How can an antibody grip a surface where oily and charged groups lie side by side? This site on a bacterial DUF2203 family protein mixes aromatic and aliphatic side chains with arginines and acidic residues, across helices, loops and strands. Covering nonpolar groups releases water, but covering a charge without giving it a partner is costly.

Target sequence: MPRRHFTPKQANRTLPLVRRIAADILAAGDELRSLGETPPAESVQALRQRIRDLMDELESIGCSWRDWDFETGLVDFPARIDGRPVLLCWRSDEETITWYHTPEGGYAARRPIPADLL

Starting antibody Fv: VH: QVQLPESGPRLVKPSETLSLTCSVSGESINLLGRHYTWIRQHPGKGLEWIGNINVLDMTAYSPSLKTRLTISIDTSKNQFYLRLNSATAADTAVYYCARMIRVTKKGLKIPEADPVWGQGTTVTVSS VL: DIVMTQSPLSLPVTPGEPASISCRSSQSSPEEKAPKYLDWYLQKPGQSPQLLIYLVSKRASGVPDRFSGSGSGTYFTLKISRVEAEDVGVYYCMQDLNDFFTFGQGTKVEIK

The two are predicted to dock like this:
């Protein structure tokens, strides 16, 4: 399916919704961790399904969950800067979306979004 | 005590699918933060990362293999799998599965135990 | 495309002498306080690889003090203060960036 692309302003306007979904994902992750090393199978499956449904909700908005640690929440938004495809990068402890990276460089290579685009 | 034996056919014909299973024992794959990984080593060469998967079916694939590659997980069997379509002689290698560590953005090592590698299985792609 | 470049590729050593292996990443992280994800592995002859160092400088469980790691930015070093015969094998640096792993090409350490 064609991917939605965001401007930085559009991504920041969606952030109130995205923030709520991210908080729910992190809360479900905390619950899953609280079950310990030998958790009940049904509890694990229910929490996995809830997290998957929430991640799918992000995809339906056009963005993607990127935090494999489930500690801080990391969400990427497809965008273009200077005509090139990039990903706007939001970490859930950040007030707004102000970083971006290339698909190849990922989170580790993120840079500030030029101020005139915010 | 944690073990990750690899299994699957050791001989694969060109154009067919290379399929391997990693059976995890001594730990559950149902926990967050664990990376389950495929790595290969061509004869006389270095290590090449193939891809990662976690309990939520999140995957990361080597760009050079991405178009032919599927990694999947079955949490009920405590197993994860490698499928590499359209095999060629260049895919001949020792294949390892591993449970890797990750350091979180807050500096936490997950899991606390060191990574565990399987013993490796040789797959030959030949007529 | 992240590339990890090791030097040297072959390192003959005399037991008791120090050894040093370098690893350079083609990518740096502009975010100053982000953790640096750089690991070192040793693959002894006939064995699966084993972790020596993670987070640039932290020793894995059971790894002797003669192994140390350092570095920042794109340049990282593994040092062995006094090489022992059991230290032979191929050493790999590995970087975990965004759940993508990249190995260096390996450095073969052998007794001369």
């Amino acid at each position: 399916m064609p991917r939605r692309h965001f401007t930085p302003k559009q991504a920041n306007r969606t952030l109130p919704l995205v923030r709520r979904i991210a908080a729910d994902i992190l809360a479900a992750g905390d619950e899953l961790r609280s079950l310990g090393e030998t958790p009940p199978a049904e509890s694990v499956q229910a929490l996995r399904q809830r997290i998957r449904d929430l991640m799918d909700e992000l995809e339906s908005i056009g963005c993607s969950w990127r935090d494999w640690d489930f500690e801080t929440g990391l969400v990427d938004f497809p965008a273009r800067i200077d005509g090139r495809p990039v990903l706007l990068c939001w970490r859930s402890d950040e007030e707004t979306i102000t970083w971006y990276h290339t698909p190849e460089g990922g989170y580790a290579a993120r840079r500030p979004i030029p101020a005139d685009l915010l | 005590q944690v073990q990750l034996p690899e299994s699957g056919p050791r001989l694969v014909k060109p154009s067919e699918t290379l399929s391997l299973t990693c059976s995890v024992s001594g730990e559950s794959i149902n926990l967050l933060g664990r990376h389950y990984t495929w790595i290969r080593q061509h004869p006389g060469k270095g290590l090449e990362w193939i891809g990662n998967i976690n309990v939520l079916d999140m995957t990361a694939y080597s760009p050079s293999l991405k178009t032919r590659l599927t990694i999947s997980i079955d949490t009920s069997k405590n197993q994860f799998y490698l499928r590499l379509n359209s095999a060629t002689a260049a895919d001949t290698a020792v294949y390892y599965c591993a449970r890797m560590i990750r350091v979180t953005k807050k500096g936490l090592k997950i899991p606390e135990a060191d990574p565990v590698w399987g013993q490796g299985t040789t797959v030959t792609v030949s007529s | 495309d992240i590339v990890m470049t090791q030097s040297p590729l072959s390192l003959p050593v005399t037991p008791g002498e120090p050894a040093s292996i370098s690893c350079r990443s083609s990518q740096s992280s502009p975010e100053e306080k982000a953790p640096k994800y750089l690991d070192w592995y040793l693959q002894k002859p006939g064995q699966s690889p084993q972790l020596l160092i993670y987070l640039v400088s932290k020793r894995a469980s059971g790894v002797p003090d003669r192994f140390s790691g350092s570095g920042s930015g794109t340049y990282f070093t593994l040092k062995i203060s006094r090489v022992e015969a059991e230290d032979v094998g191929v050493y790999y640096c590995m970087q975990d960036l965004n759940d993508f792993f990249t190995f260096g090409q390996g450095t073969k350490v052998e007794i001369k």

Binder residues are marked VH or VL and numbered sequentially along each chain, not by an antibody scheme; all others belong to the target. Every structure and outcome here is computed rather than measured. Each step is compared with the parent sequence, the best design so far, which changes only when a step improves on it.

True or false: VL Ser28 to Trp, in CDR-L1, would boost the binder's affinity for the target.

Prediction: False; modelled affinity stays about level. The serine only grazes target Ala108, and the tryptophan only grazes Ala109, so the large ring apparently finds little to cover. The parent sequence is unchanged.

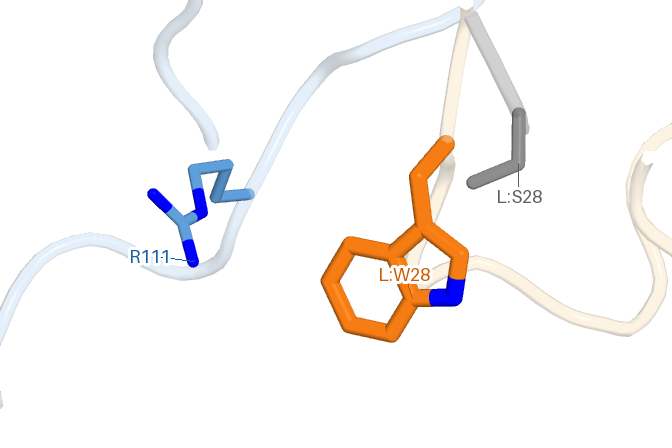
VL Ser28 to Trp is shown with target Arg111, the old side chain in gray, the new in orange and the target in blue. Each close-up shows one of several predicted models, with close polar atoms joined by dashes; the text goes by what most predictions agree on, which may be fewer bonds.

What do VH Leu56 to Glu, in CDR-H2, and VL Ser29 to Glu, in CDR-L1, do to affinity?

Prediction: They sharply reduce computed affinity and are discarded. VH Leu56 rests against target Arg48, Ile51 and Phe70, while VL Ser29 hydrogen-bonds to the Ala108 backbone. The mutant cannot be placed reliably on the target. A carboxylate probably suits Ile51 and Phe70 poorly, although either mutation could be responsible.

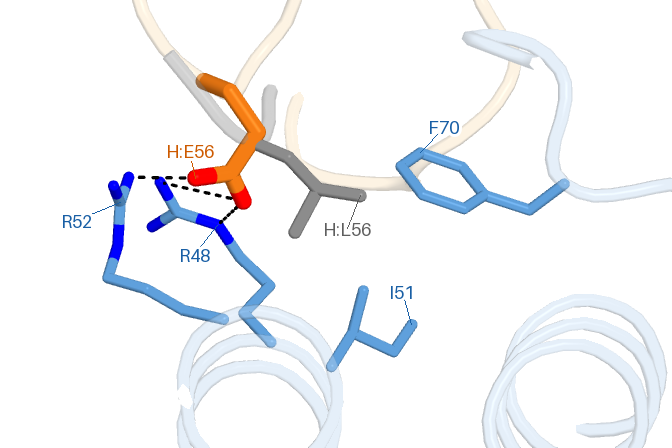
VH Leu56 to Glu is shown with target Arg48, Ile51, Arg52 and Phe70.

Does VH Pro111 to Thr, in CDR-H3, favour binding or disfavour it?

Prediction: It favours modelled binding and joins the parent sequence. Neither residue holds a steady contact with the target. Elsewhere, VH Lys106 gains a backbone hydrogen bond to Glu71 and VL Glu31 meets Tyr107, while VL Asn98 loses contacts from Gly105 to Tyr107. Removing proline's rigid ring may let the loop settle differently.

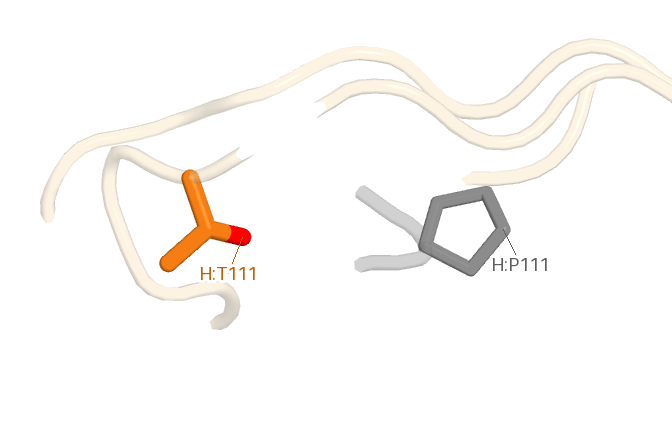
VH Pro111 to Thr is shown with the old binder laid onto the new pose.

True or false: VH Leu32 to Ile, in CDR-H1, would boost affinity.

Prediction: False; expected affinity hardly moves, and leucine stays. Leucine touches target Gly29, Leu32 and Phe70, and isoleucine keeps the latter two. This nonpolar patch seems to accept either branching pattern.

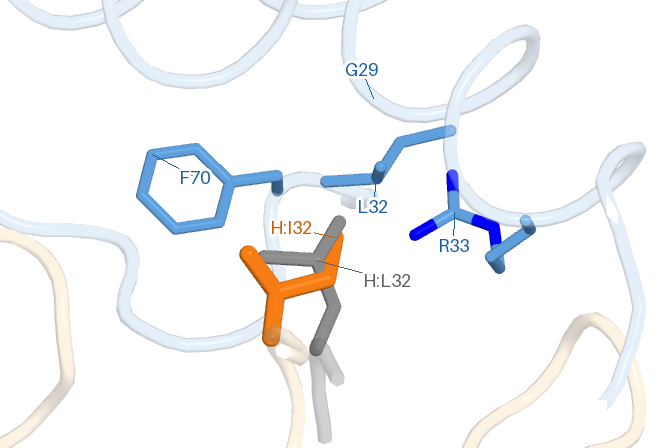
VH Leu32 to Ile is shown with target Gly29, Leu32, Arg33 and Phe70.

What happens to affinity with VL Asn98 to Asp and VL Asp99 to Leu, both in CDR-L3?

Prediction: It falls in the model, so neither is kept. The asparagine lies against target Ala108, whereas its replacement only brushes Tyr107 and Ala108. VL Leu99 still touches Trp68 but cannot reproduce the hydrogen bond of VL Asp99. Either loss could explain the decline.

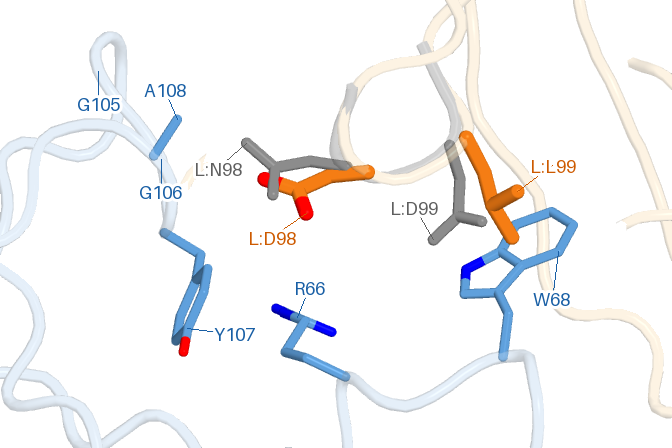
VL Asn98 to Asp and VL Asp99 to Leu are shown with target Arg66, Trp68 and Gly105 through Ala108.

Do VH Leu56 to Pro and VL Ser28 to Lys favour binding or disfavour it?

Prediction: They strongly disfavour computed binding and are dropped. In this parent sequence, VH Leu56 covers target Ile51 and Phe70, and VL Ser28 has no lasting contact. The mutant yields no trustworthy complex. Proline is the likelier cause, since it shortens a contacting side chain and constrains the backbone.

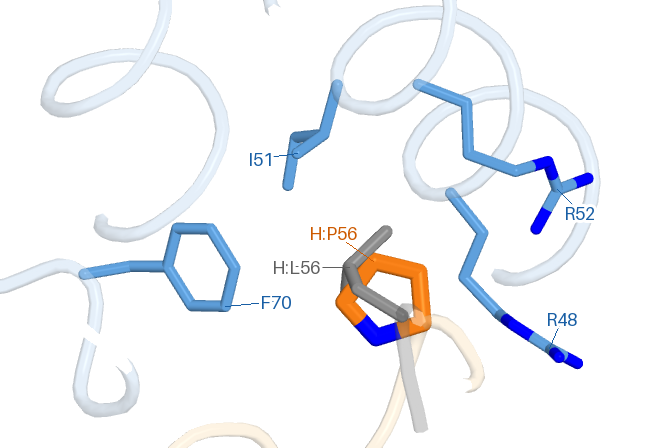
VH Leu56 to Pro is shown with target Arg48, Ile51, Arg52 and Phe70.

True or false: VH Asn54 to Thr, in CDR-H2, with VH Gly107 to Asp, in CDR-H3, would raise affinity.

Prediction: False; modelled affinity drops steeply, and the parent sequence stands. Threonine touches target Trp68, as asparagine does. The glycine skims Arg33 and Glu71, but aspartate finds no stable partner. These small contact changes hardly explain so large a fall; repulsion from Glu71 or a disturbed loop shape may contribute.

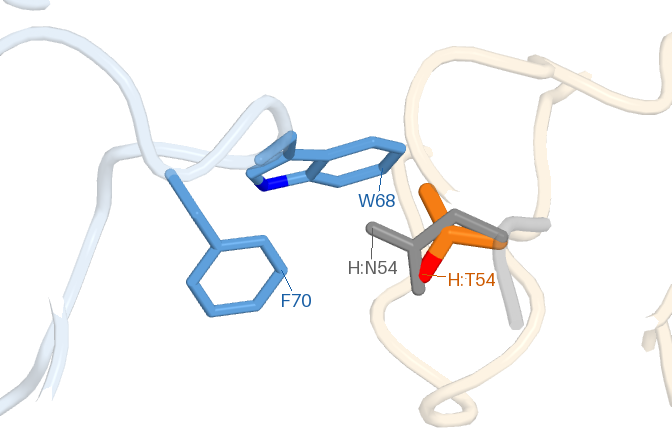
VH Asn54 to Thr is shown with target Trp68 and Phe70.

What do VH Asn30 to Asp, in CDR-H1, and VH Leu56 to Met do to affinity?

Prediction: They raise expected affinity, and both are carried forward. VH Asp30 keeps the contact with target Val44. Methionine retains leucine's partners, Ile51 and Phe70, and also reaches target Arg48 and Met55. Its longer, flexible, nonpolar chain plausibly fits this helix face better, though the step does not separate the two mutations.

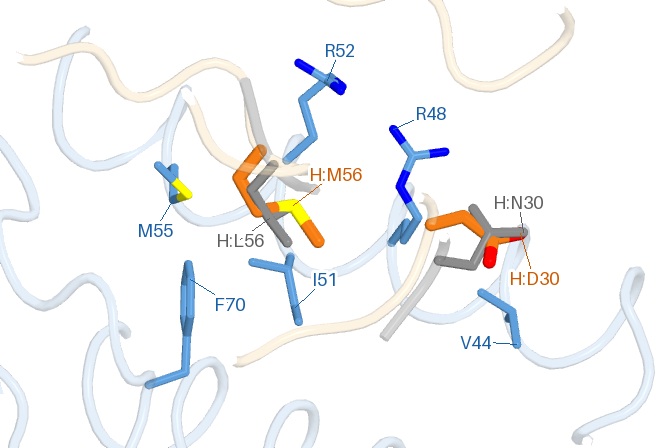
VH Leu56 to Met and VH Asn30 to Asp are shown with target Val44, Arg48, Ile51, Arg52, Met55 and Phe70.

Is binding favoured or disfavoured by VH Lys106 to Leu, in CDR-H3, with VL Ser29 to Leu?

Prediction: Disfavoured in the model; neither is retained. The lysine forms a salt bridge with target Asp30, lies against Glu71 and the like-charged Arg33, and makes a backbone hydrogen bond to Glu71. VH Leu106 instead meets Thr72 and Arg91, and VH Thr104 and VH Gly107 also lose their hydrogen bonds to Glu71. VL Leu29 adds only a glancing contact with Ala108. Displacement of CDR-H3 from Glu71 is a plausible cause.

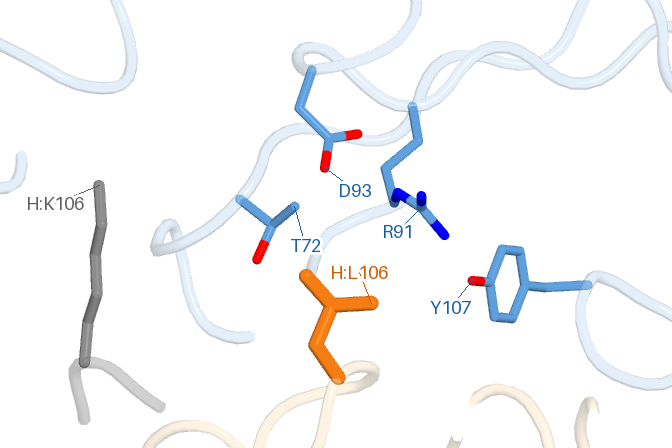
VH Lys106 to Leu is shown with target Thr72, Arg91, Asp93 and Tyr107, the old binder laid onto the new pose.

True or false: VH Lys106 to Ala with VH Gly107 to Leu would boost affinity.

Prediction: False; computed affinity stays roughly level, so the parent sequence remains. Alanine gives up the salt bridge to target Asp30 but still touches Arg33 and keeps its backbone hydrogen bond to Glu71. Leucine loses glycine's bond to Glu71. The salt bridge thus looks dispensable, perhaps because the loop remains seated.

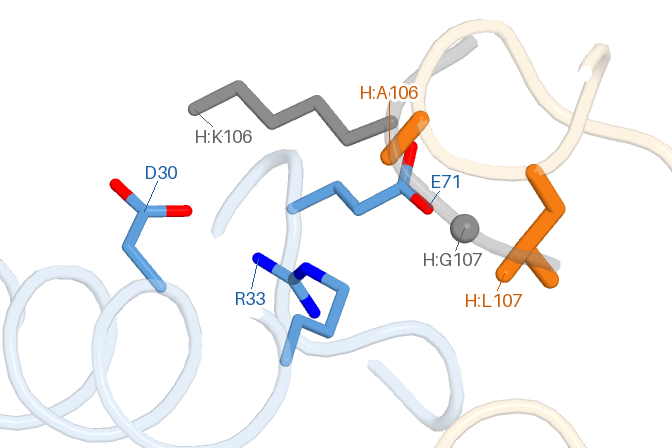
VH Lys106 to Ala and VH Gly107 to Leu are shown with target Asp30, Arg33 and Glu71.

How does affinity respond to VH Leu32 to Met together with VH Asn52 to Leu, the latter in CDR-H2?

Prediction: Modelled affinity is greatly reduced, and both are set aside. Methionine keeps target Leu32 and Phe70 but loses Gly29, while VH Leu52 touches Trp68 as the asparagine does. Nearby, VH Asp30 trades Val44 for a salt bridge with Arg48, and framework VH Thr75 loses its hydrogen bond to Arg48. This suggests a shifted fit, but the contacts do not clearly explain the size of the loss.

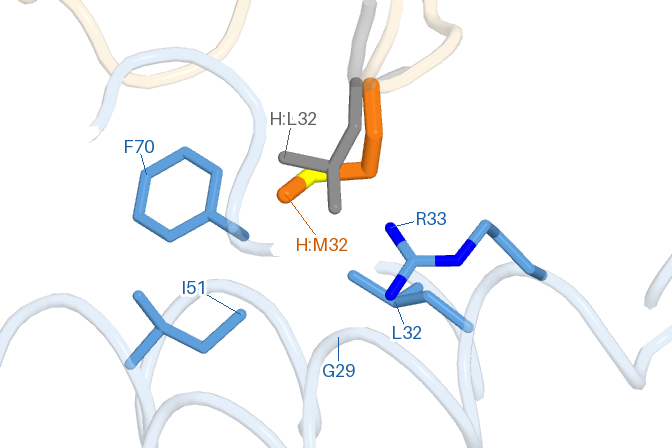
VH Leu32 to Met is shown with target Gly29, Leu32, Arg33, Ile51 and Phe70.

Do VH Val55 to Leu, in CDR-H2, and VL Glu31 to Tyr, in CDR-L1, favour binding or disfavour it?

Prediction: They favour computed binding and enter the parent sequence. Leucine preserves valine's packing and backbone hydrogen bond with target Arg48. Tyrosine leaves glutamate's partners, Arg91, Arg110 and Tyr107, to lie against Trp99, Arg111 and Pro112. In the new complex, neighbouring VL Glu32 supplies salt bridges to Arg91 and Arg110 and a hydrogen bond to Tyr107. The loop may therefore gain aromatic packing without sacrificing charge pairing, although neither mutation is tested alone here.

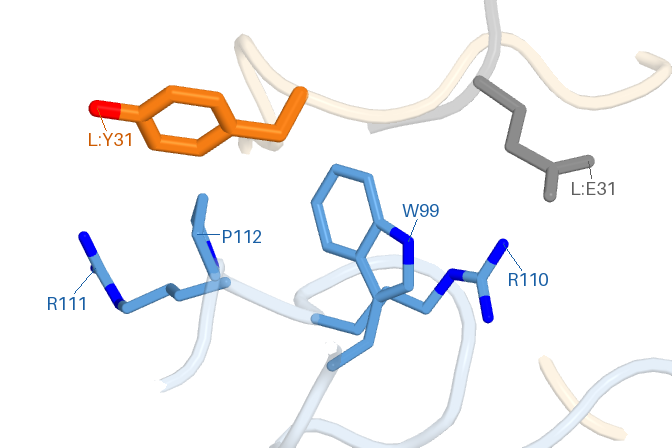
VL Glu31 to Tyr is shown with target Trp99, Arg110, Arg111 and Pro112, the old binder laid onto the new pose.

True or false: VH Met56 to Asn would strengthen binding.

Prediction: False; expected affinity goes far down, and methionine stays. Methionine spans target Arg48, Ile51, Arg52 and Phe70. Asparagine adds a hydrogen bond to Arg48 and still touches Phe70, but no longer reaches Ile51 or Arg52. A polar bond apparently cannot replace nonpolar coverage here, which also fits the glutamate and proline results.

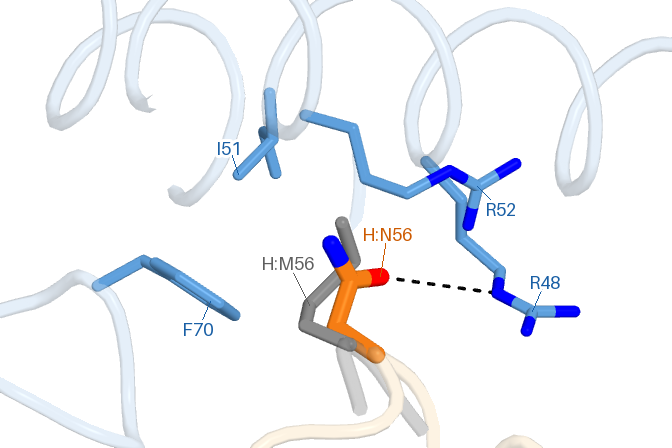
VH Met56 to Asn is shown with target Arg48, Ile51, Arg52 and Phe70.

What do VH Thr104 to Phe and VH Leu108 to Pro, both in CDR-H3, do to affinity?

Prediction: They reduce modelled affinity and are not kept. Threonine sits against target Asp69 and Glu71 and hydrogen-bonds to the latter; phenylalanine, lacking a hydroxyl, scarcely meets either. Proline loses leucine's contact with Glu37, and the backbone bond from VH Gly107 to Glu71 also goes. A looser hold on Glu71 may again be involved.

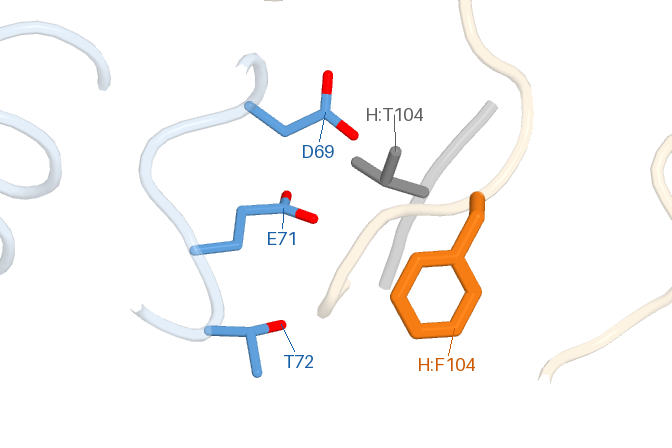
VH Thr104 to Phe is shown with target Asp69, Glu71 and Thr72.

Do VH Leu32 to Trp and VH Asn54 to Trp favour binding or disfavour it?

Prediction: They heavily disfavour computed binding, leaving the parent sequence in place. The leucine nestles among target Gly29, Leu32, Arg33 and Phe70, and the asparagine adjoins Trp68. No dependable binding arrangement emerges for the mutant. One or both indole rings may be too bulky for these spaces.

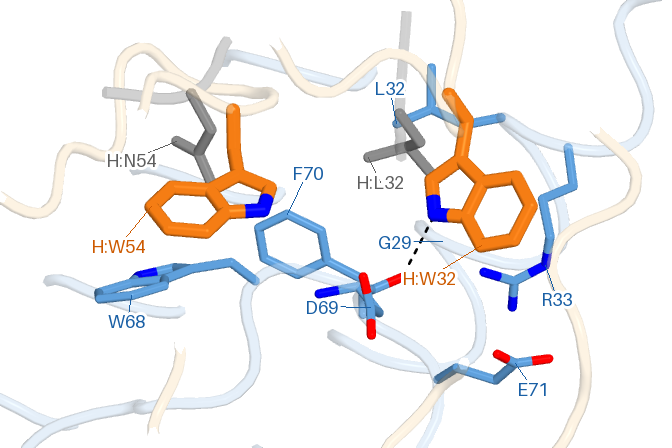
VH Leu32 to Trp and VH Asn54 to Trp are shown with target Gly29, Leu32, Arg33 and Trp68 through Glu71.

True or false: VH Leu55 to Ala would boost affinity.

Prediction: False; modelled affinity goes down, and leucine is retained. Alanine keeps the backbone hydrogen bond to target Arg48 but no longer packs against it. VH Leu32 also loses Arg33, and VH Lys106 its salt bridge. This single mutation suggests that side-chain bulk against Arg48 matters beyond the hydrogen bond.

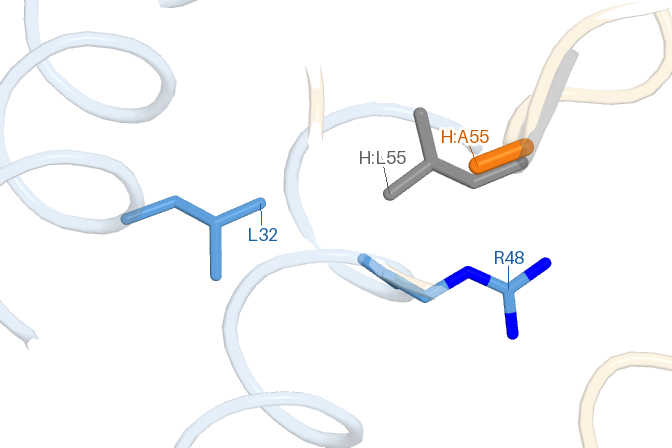
VH Leu55 to Ala is shown with target Leu32 and Arg48.

The best design carries VH Asn30 to Asp, VH Val55 to Leu, VH Leu56 to Met, VH Pro111 to Thr and VL Glu31 to Tyr. It is predicted to bind far better than the starting antibody, with a confidently modelled interface.

Final sequence: VH: QVQLPESGPRLVKPSETLSLTCSVSGESIDLLGRHYTWIRQHPGKGLEWIGNINLMDMTAYSPSLKTRLTISIDTSKNQFYLRLNSATAADTAVYYCARMIRVTKKGLKITEADPVWGQGTTVTVSS VL: DIVMTQSPLSLPVTPGEPASISCRSSQSSPYEKAPKYLDWYLQKPGQSPQLLIYLVSKRASGVPDRFSGSGSGTYFTLKISRVEAEDVGVYYCMQDLNDFFTFGQGTKVEIK

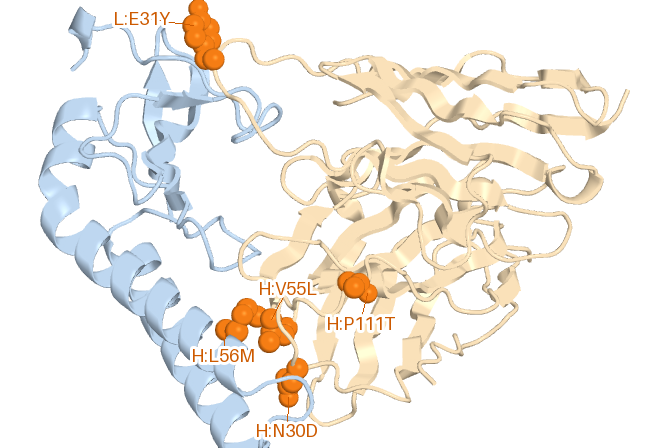
The whole final complex shows the target in pale blue, the binder in pale orange and the side chains that differ from the start as orange spheres.

The predictions favour a nonpolar centre around target Ile51 and Phe70. That means a long, flexible side chain such as VH Met56, enough bulk at VH position 55 to lean on Arg48, and leucine or isoleucine at VH position 32. Target Trp68 is surrounded by VH His35, VH Asn52, VH Asn54, VH Met58 and VH Ala60, with a hydrogen bond from VL Asp99, though none of these is tested alone.

Around that centre, the models favour a CDR-H3 that hydrogen-bonds to Glu71 through its backbone and the small, polar VH Thr104, with threonine preferred to proline at VH position 111. In the best model, VL Tyr31 supplies a ring against Trp99 and Pro112, while the acidic VL Glu32 and VH Asp30 pair with target arginines.

The clearest things to avoid are a short polar residue at VH position 56 and a tiny one at VH position 55. Paired mutations add less certain warnings against replacing the asparagines beside Trp68, crowding the centre with tryptophans, removing the hydrogen bond to Trp68, or drawing CDR-H3 away from Glu71.